The binder covers a mostly helical surface of a phage tail assembly protein from Rhizobium leguminosarum, where hydrophobic side chains lie among charged ones.

Target sequence: MITYQLSKPVEHGGHTYQNLSFRAPETGDLIAAEQFKGQISQTVAMLAMMSDVPLPAFKRVPLRELYQIMELTKDFLGNALATTGD

Starting antibody Fv: VH: QVQLQQPGAELVQPGTSVRLSCKASGYTPNTLLAHWVKQRPGQGLEWIGEILTVKGLTNYNEKFKTKATLTVDKSSSTAYMQLSSLTSEDSAVYYCTRNSDDPWSFEYWGQGTLVTVSA VL: DIQMTQSPASLSASVGETVTITCRASGNIEDELAWYQQKQGKSPQLLVYNANNLADGVPSRFSGSESGTQYSLKINSLQPEDFGSYYCQHYDVGPSTFGSGTKLELK

The predicted pose of the binder on its target:
Amino acid sequence: MITYQLSKPVEHGGHTYQNLSFRAPETGDLIAAEQFKGQISQTVAMLAMMSDVPLPAFKRVPLRELYQIMELTKDFLGNALATTGD
Amino acid sequence: QVQLQQPGAELVQPGTSVRLSCKASGYTPNTLLAHWVKQRPGQGLEWIGEILTVKGLTNYNEKFKTKATLTVDKSSSTAYMQLSSLTSEDSAVYYCTRNSDDPWSFEYWGQGTLVTVSA
Amino acid sequence: DIQMTQSPASLSASVGETVTITCRASGNIEDELAWYQQKQGKSPQLLVYNANNLADGVPSRFSGSESGTQYSLKINSLQPEDFGSYYCQHYDVGPSTFGSGTKLELK
């Protein structure tokens, strides 16, 4: 479990997201992510599913914080996305 | 301010490849994506694709997935787009652009490279 | 996939008039919409981001607004330098889509 606190809350559908927790990816996450075209889209979809944050909400995360999250989760994502993103 | 430098023109032959460059200078920590946009003379803007400059991850418009290949050289702050199997349909101005990290809109634009494909 | 329908394709107006250009999204885009101005022979320039925020240095006679899935760019009191082409853009993490453009010409 990897945790990250957004600098500002993200709101969607009446819910607020700020303290994110990322579990290791599961096979179902990989299958669902394959519906997205492109490496960046698949990565964002994976992170959204790993944190149980709806994809529209996760897309509101600032780019600089997305990069920080990607660095924190790189061992999870590298193992899960190496065959789909390389 | 971020500045994007592109060569002004490229004259190329059909069937060849060309690699377009876009060198970033100035303050850059809040621009992590590089985008490429095509504009044929008198026509609108077409998004080609994007690359995450710190990791080399890409997304492409499906129309351009076999035409364009995006890469980056982090040490020189330069993004590249290679166009393959050139035809007259590829004659256009090609802009590089970068978004800011908060709004995701295309805040910084190069001046464009005019690619002319002729025999 | 989200499609952006931009109208009108062309518009003739006089200096001092107020004009409105619209883009309709085929679904909810969460106000992730930008407007760009492109003068002939130049690169595009960002005018509005997040549907209604003016980019730095853009005159206050420009404004963006939204109603449901319809997005509008309004230009109050047109100036000679405002003539050119305007594009909306739905941006996303990943794919991006431009509208077809509006050519604003001096009447």

Binder residues are marked HC (heavy chain) or LC (light chain), and unmarked residues belong to the target. Numbering is sequential along each chain. The covered surface lies mainly in two stretches, Lys37 to Val44 and Lys59 to Glu71. All structures and binding outcomes are computed rather than measured. Each candidate is made from and compared with the baseline, the best design so far.

## Candidate 1

The HC K55F variant has improved predicted binding and becomes the baseline. This CDR-H2 position gives up a salt bridge to Glu71 and instead packs against Tyr67 and Met70, while the HC Thr53 backbone gains a hydrogen bond to Tyr67. Covering these side chains with an aromatic ring is probably worth more than the charge pair.

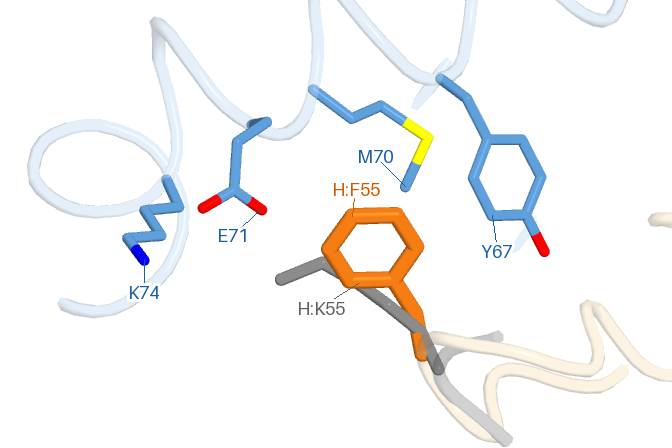
HC K55F beside Tyr67, Met70 and Glu71, with the old side chain gray, the new one orange and target residues blue. Dashes in these pictures mark polar contacts in a single prediction; the text counts only contacts that most of the models share.

## Candidate 2

Together, HC P29E, D101E and F106P seem to help modelled binding, and all are carried forward. In CDR-H3, HC Glu101 keeps the salt bridge to Arg64 but loses the packing there and a backbone hydrogen bond to Leu63. HC Glu29 only grazes Arg64, and HC position 106 has no steady contact in either form. Elsewhere, HC Glu62 meets Lys37 and the LC Val93 backbone bonds to Ser41. No single mutation can be credited.

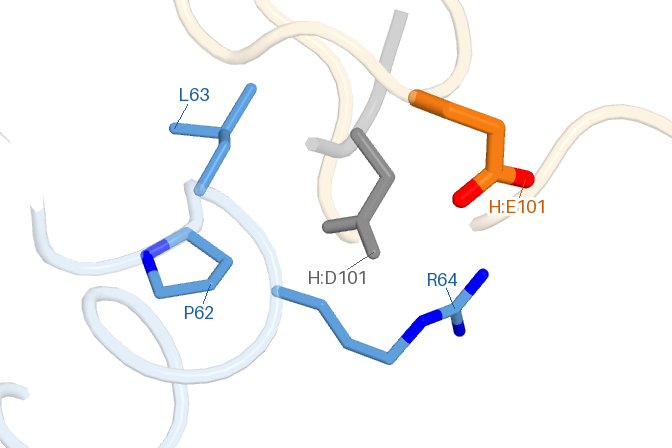
HC D101E with Pro62, Leu63 and Arg64.

## Candidate 3

Following HC T53I, F55K, W104R and S105V, the antibody is predicted to bind more weakly, so the baseline stands. HC Trp104 in CDR-H3 rests on Ile40, Leu63 and Leu66, whereas arginine only brushes Lys59 and Arg60, which share its charge. Losing this hydrophobic cover is a likely cause, alongside the return of HC Lys55. HC Ile53 keeps the backbone bond to Tyr67, and HC Val105 makes no steady contact.

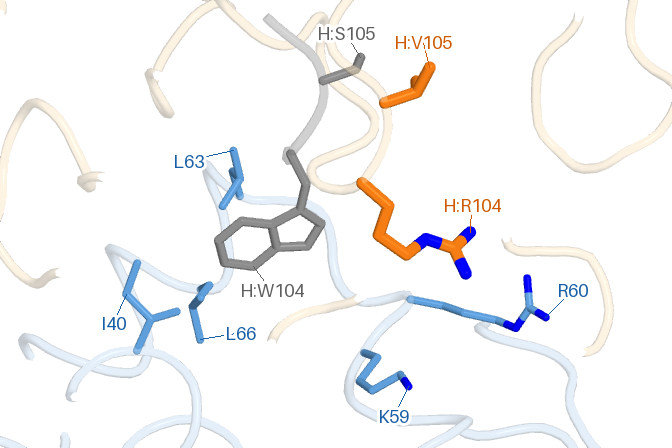
HC W104R and S105V with Ile40, Lys59, Arg60, Leu63 and Leu66.

## Candidate 4

HC L32W undermines the modelled interaction and is dropped. The CDR-H1 leucine hydrogen-bonds to Tyr67 through its backbone, while tryptophan loses that bond and scarcely reaches Leu63. HC Glu62 also leaves Lys37. The bulky ring may displace the loop.

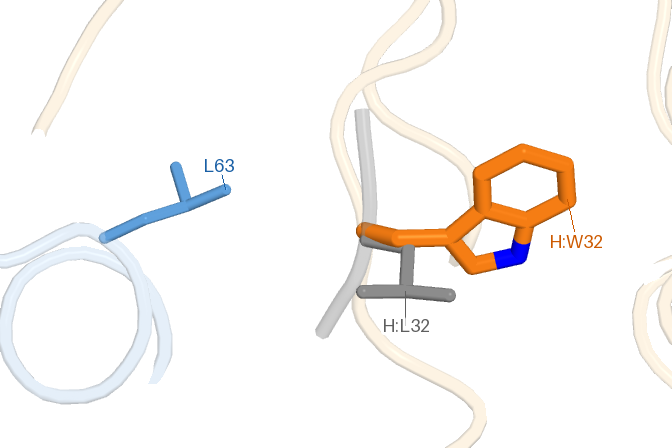
HC L32W near Leu63.

## Candidate 5

The variant with HC L32Q, L33I and N99I plus LC V93T is greatly impaired in predicted binding and is discarded. LC Val93 in CDR-L3 packs against Val44 and Lys59 and makes a backbone bond to Ser41, but the more polar threonine keeps only a faint contact with Lys59. HC Ile99 loses a marginal contact with Leu63, and the salt bridge from HC Glu101 to Arg64 disappears. Both CDR-H1 positions retain their contacts, so the losses in CDR-L3 and CDR-H3 are the likelier explanation.

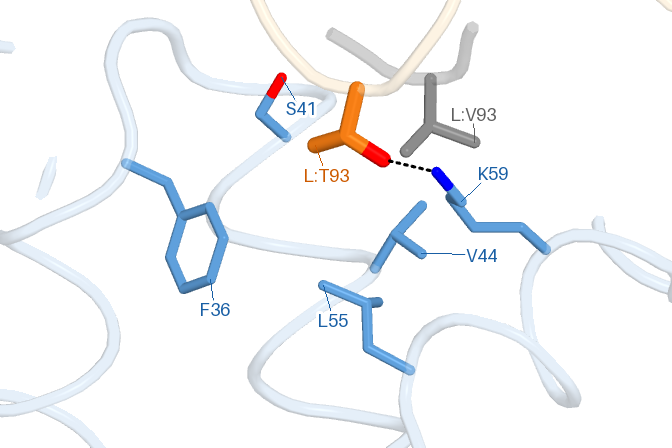
LC V93T with Ser41, Val44 and Lys59.

## Candidate 6

HC S100D seems not to matter for computed binding and is not kept. The CDR-H3 serine has no steady contact, and aspartate only skims Leu63 and Arg64. Its charge complements the arginine, but no salt bridge forms.

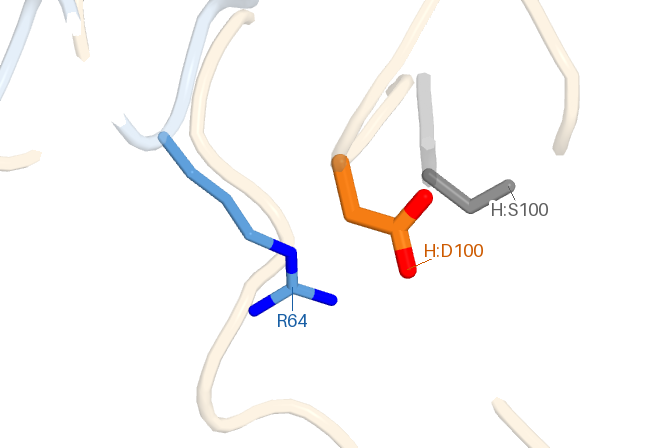
HC S100D near Arg64.

## Candidate 7

With HC P103E and S105F plus LC N53T and P95S, the antibody is expected to bind more strongly, and all four enter the baseline. HC Pro103 lies against Pro62 and Leu63, while glutamate hardly touches Leu63. Its neighbour HC Asp102 takes over, packing against Pro62 and forming a backbone-to-backbone hydrogen bond with Leu63. Removing the proline may let CDR-H3 settle differently, although the other three mutations, which lack steady contacts, could act indirectly. LC Val93 loses its bond to Ser41.

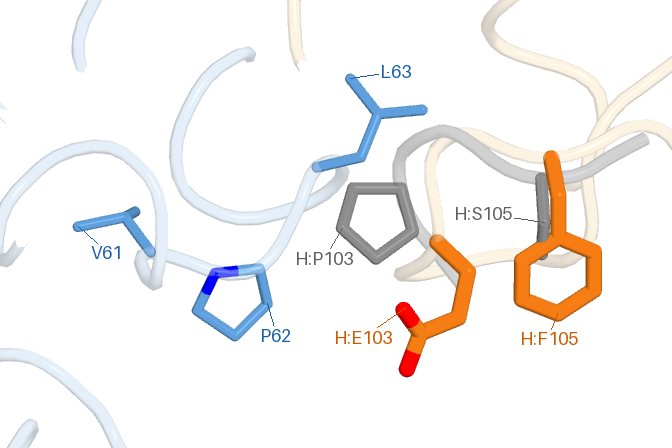
HC P103E and S105F with Val61, Pro62 and Leu63.

## Candidate 8

Due to HC L32W, L52N, V54T and D102Y, the predicted interaction is severely undermined, and none is retained. In the baseline, HC Leu32 covers Leu63, Arg64 and Tyr67, and HC Leu52 covers Ile40, Tyr67 and Met70. HC Trp32 now barely reaches Tyr67, and HC Asn52 engages only that tyrosine, albeit with a hydrogen bond. HC Thr54 and Tyr102 lose the backbone bonds to Tyr67 and Leu63, respectively, and HC Phe55 leaves Tyr67. This broad loss of packing probably outweighs the new contacts.

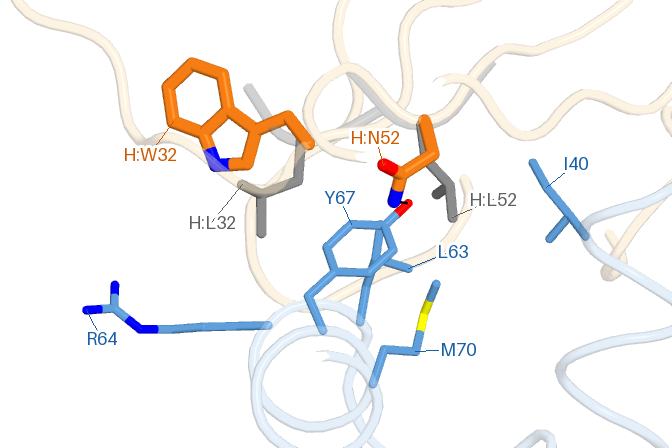
HC L52N and L32W with Ile40, Leu63, Arg64, Tyr67 and Met70.

## Candidate 9

In predicted binding, the HC N30D variant is essentially unchanged, so the asparagine stays. It hydrogen-bonds to Arg64 from CDR-H1, whereas aspartate makes only a glancing contact. The bond appears to contribute little, and the added charge finds no firm partner.

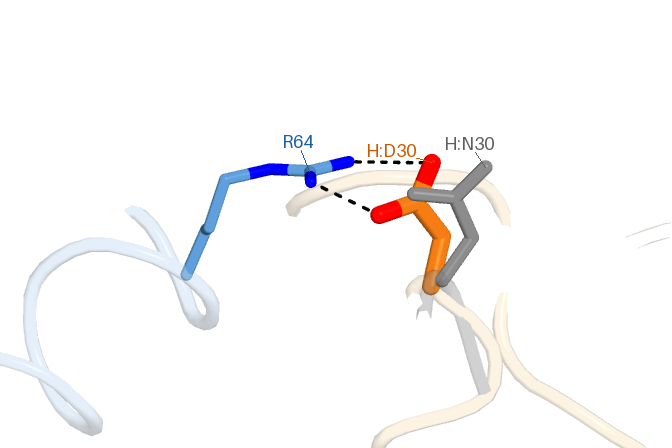
HC N30D beside Arg64.

## Candidate 10

HC L32W, L33A and I51V with LC V93L seem to hurt modelled binding and are set aside. HC Trp32 keeps the backbone bond to Tyr67 but loses the leucine's packing, and the small HC Ala33 only grazes Leu63 and Tyr67. Backbone bonds from HC Val54 and Asp102 also disappear. HC Val51 loses just a faint contact with Ile40, and LC Leu93 still meets Val44 and Lys59, so poorer CDR-H1 packing is the likelier cause.

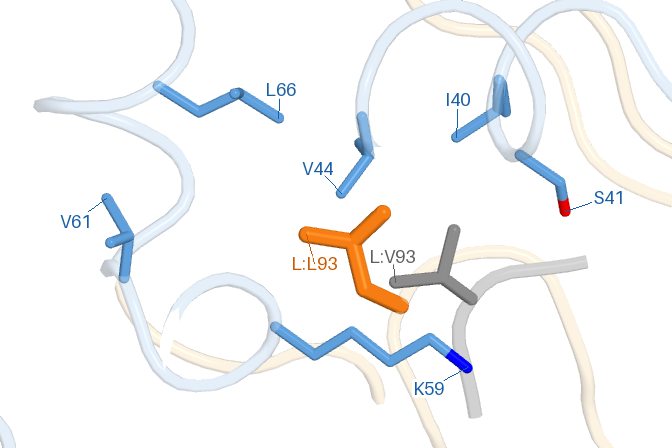
LC V93L with Ile40, Val44 and Lys59.

## Candidate 11

Following LC D31P, the antibody is predicted to bind about as strongly as before, and the baseline is retained. Proline removes a CDR-L1 salt bridge to Arg60 and adds no contact. LC Glu30 also pairs with Arg60 in the baseline, which may make a second acid dispensable.

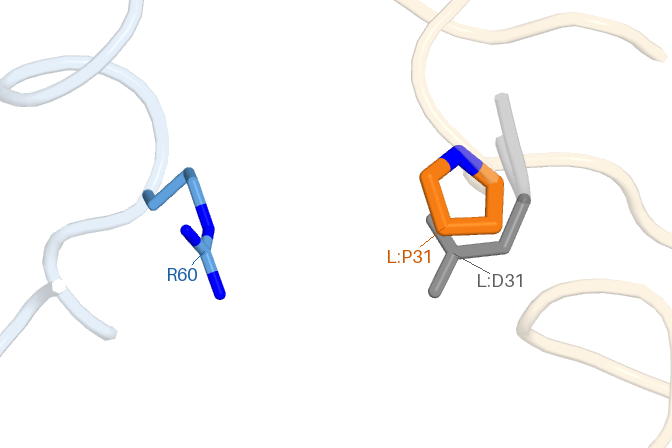
LC D31P near Arg60.

## Candidate 12

HC E50T, V54F, T58L and N59M leave the computed interaction about as strong and are not adopted. Within CDR-H2, HC Thr50 still contacts Ile40, and HC Phe54 keeps the packing and backbone bond with Tyr67. HC Leu58 loses a side-chain bond to Gln39 but preserves the backbone pairing with Gln39 and Ile40. HC Met59 packs against Ile40 and Ser41 in place of hydrogen bonding to them. The intact backbone pairing may explain this tolerance, perhaps helped by new contacts from HC Glu29 to Arg64 and LC Glu30 to His12.

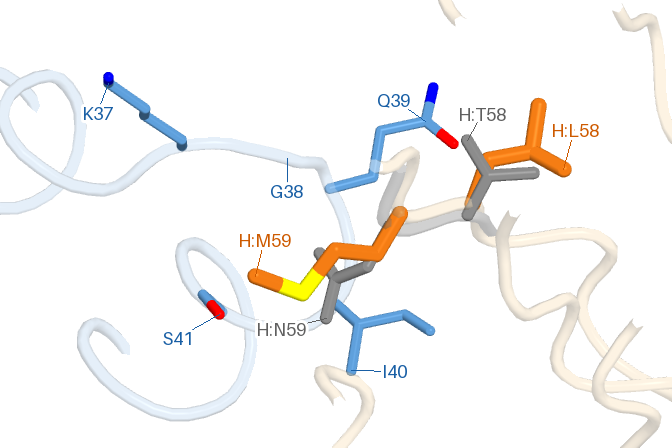
HC N59M and T58L with Gly38, Gln39, Ile40 and Ser41.

## Candidate 13

The HC T58I, N59Y, D102W and E103F variant is sharply impaired in predicted binding and is rejected. Its pose is too uncertain to assign new contacts. In the baseline, HC Thr58 and Asn59 hydrogen-bond along Gln39 to Ser41, HC Asp102 bonds to Leu63, and HC Glu103 is peripheral. Large aromatic side chains may not fit where the chains approach so closely.

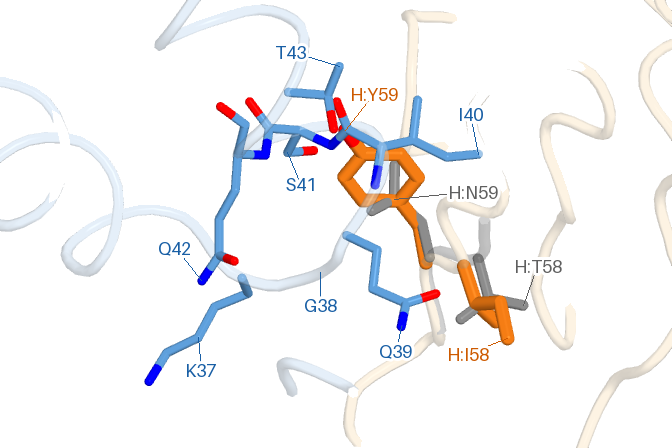
HC N59Y and T58I, laid onto the earlier design's pose, with Gln39, Ile40 and Ser41.

## Candidate 14

HC T53I, F55H and N59I with LC D31Y seem to hurt computed binding greatly, and the baseline stands. HC Ile59 rests against Lys37, Gly38 and Ile40 but lacks the asparagine's hydrogen bonds. Methionine lacks them too and is tolerated in candidate 12, so isoleucine's branched shape may matter more. HC His55 still meets Tyr67 and Met70 with a more polar ring, HC Ile53 keeps its backbone bond, and LC Tyr31 loses the apparently dispensable Arg60 bridge. The contacts do not fully explain so large a decline.

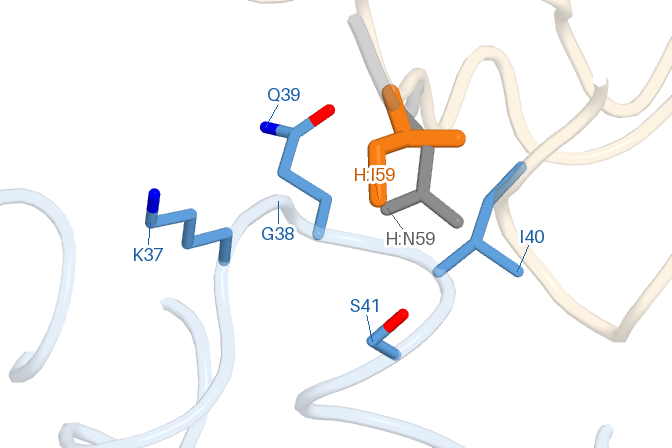
HC N59I with Lys37, Gly38, Ile40 and Ser41.

## Candidate 15

After HC N30Q, F55M and N99F, the antibody is expected to bind far more weakly, so none is kept. HC Gln30 loses the Arg64 bond, HC Met55 still covers Tyr67 and Met70, and HC Phe99 remains marginal at Leu63. Elsewhere in CDR-H3, HC Asp102 releases Pro62 and Leu63 and HC Trp104 leaves Ile40, although new hydrogen bonds reach the Val61 and Leu63 backbones. The bulk of HC Phe99 may be reshaping the loop.

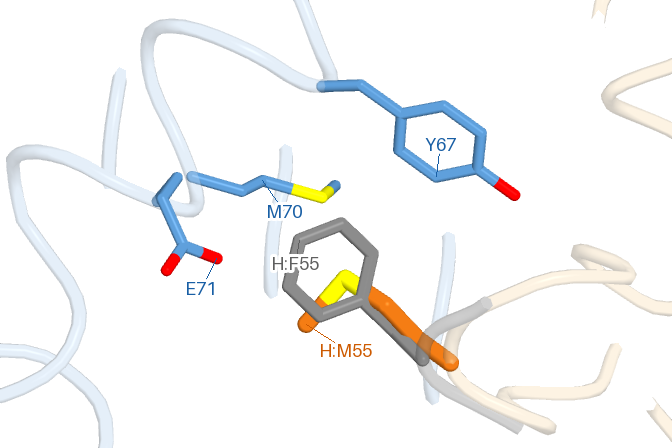
HC F55M with Tyr67, Met70 and Glu71.

## Candidate 16

Due to HC L33F, the modelled interaction is greatly weakened, and the leucine stays. Phenylalanine keeps this CDR-H1 position's contact with Leu63 and also reaches Ile40, but HC Trp104 loses Ile40 and HC Leu32 loses Arg64. The larger ring appears to gain its contact by crowding its neighbours.

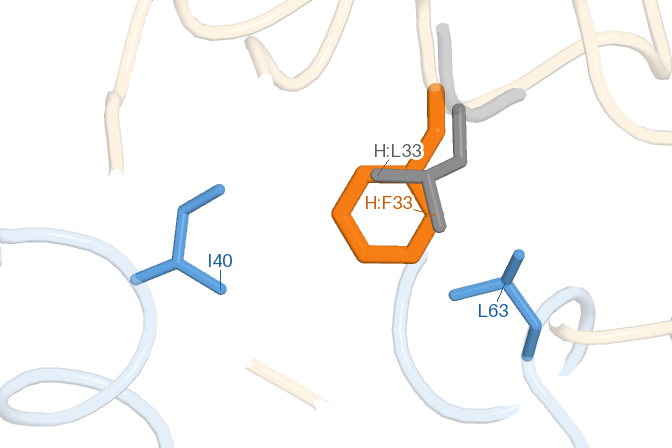
HC L33F with Ile40 and Leu63.

## Final design

Candidate 7 is the best overall, with a confidently modelled interface and far better predicted binding than the start. It carries HC P29E, K55F, D101E, P103E, S105F and F106P, plus LC N53T and P95S.

Final sequence: VH: QVQLQQPGAELVQPGTSVRLSCKASGYTENTLLAHWVKQRPGQGLEWIGEILTVFGLTNYNEKFKTKATLTVDKSSSTAYMQLSSLTSEDSAVYYCTRNSEDEWFPEYWGQGTLVTVSA VL: DIQMTQSPASLSASVGETVTITCRASGNIEDELAWYQQKQGKSPQLLVYNANTLADGVPSRFSGSESGTQYSLKINSLQPEDFGSYYCQHYDVGSSTFGSGTKLELK

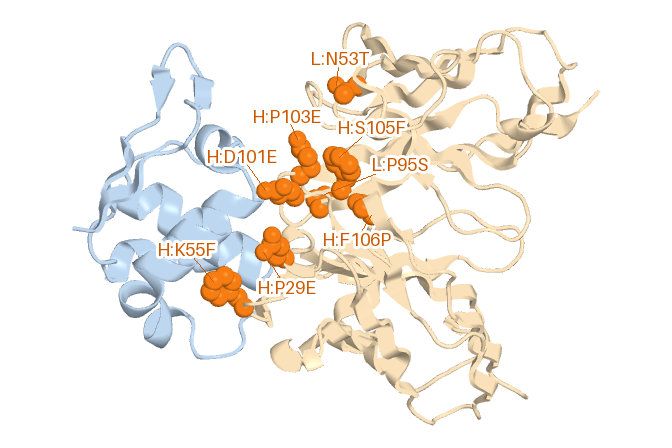
The final complex, with the target pale blue, the binder pale orange and side chains that differ from the start as orange spheres.

## What the target favors

The predictions favor closely fitted hydrophobic cover over Ile40, Leu63, Leu66, Tyr67 and Met70, supplied by HC Leu32, Leu33, Leu52, Phe55 and Trp104. Single mutations support phenylalanine over lysine at HC 55, leucine over tryptophan at HC 32, and leucine over phenylalanine at HC 33. The other preferences are inferred from combined mutations.

Around this core, the favored designs keep backbone pairing from HC 58 to Gln39 and Ile40, and the best also pairs HC Asp102 with Leu63. They have asparagine at HC 59, where methionine appears tolerable, an acid at HC 101 facing Arg64, and a nonpolar side chain at LC 93 against Val44. Extra acids near Arg64 bring no predicted gain at HC 30 or 100, and the acid at LC 31 appears optional. The predictions argue against bulky aromatics at HC 32 and 33, probably also at HC 59, 99 and 102, and against polar replacements for HC Leu52 or Trp104.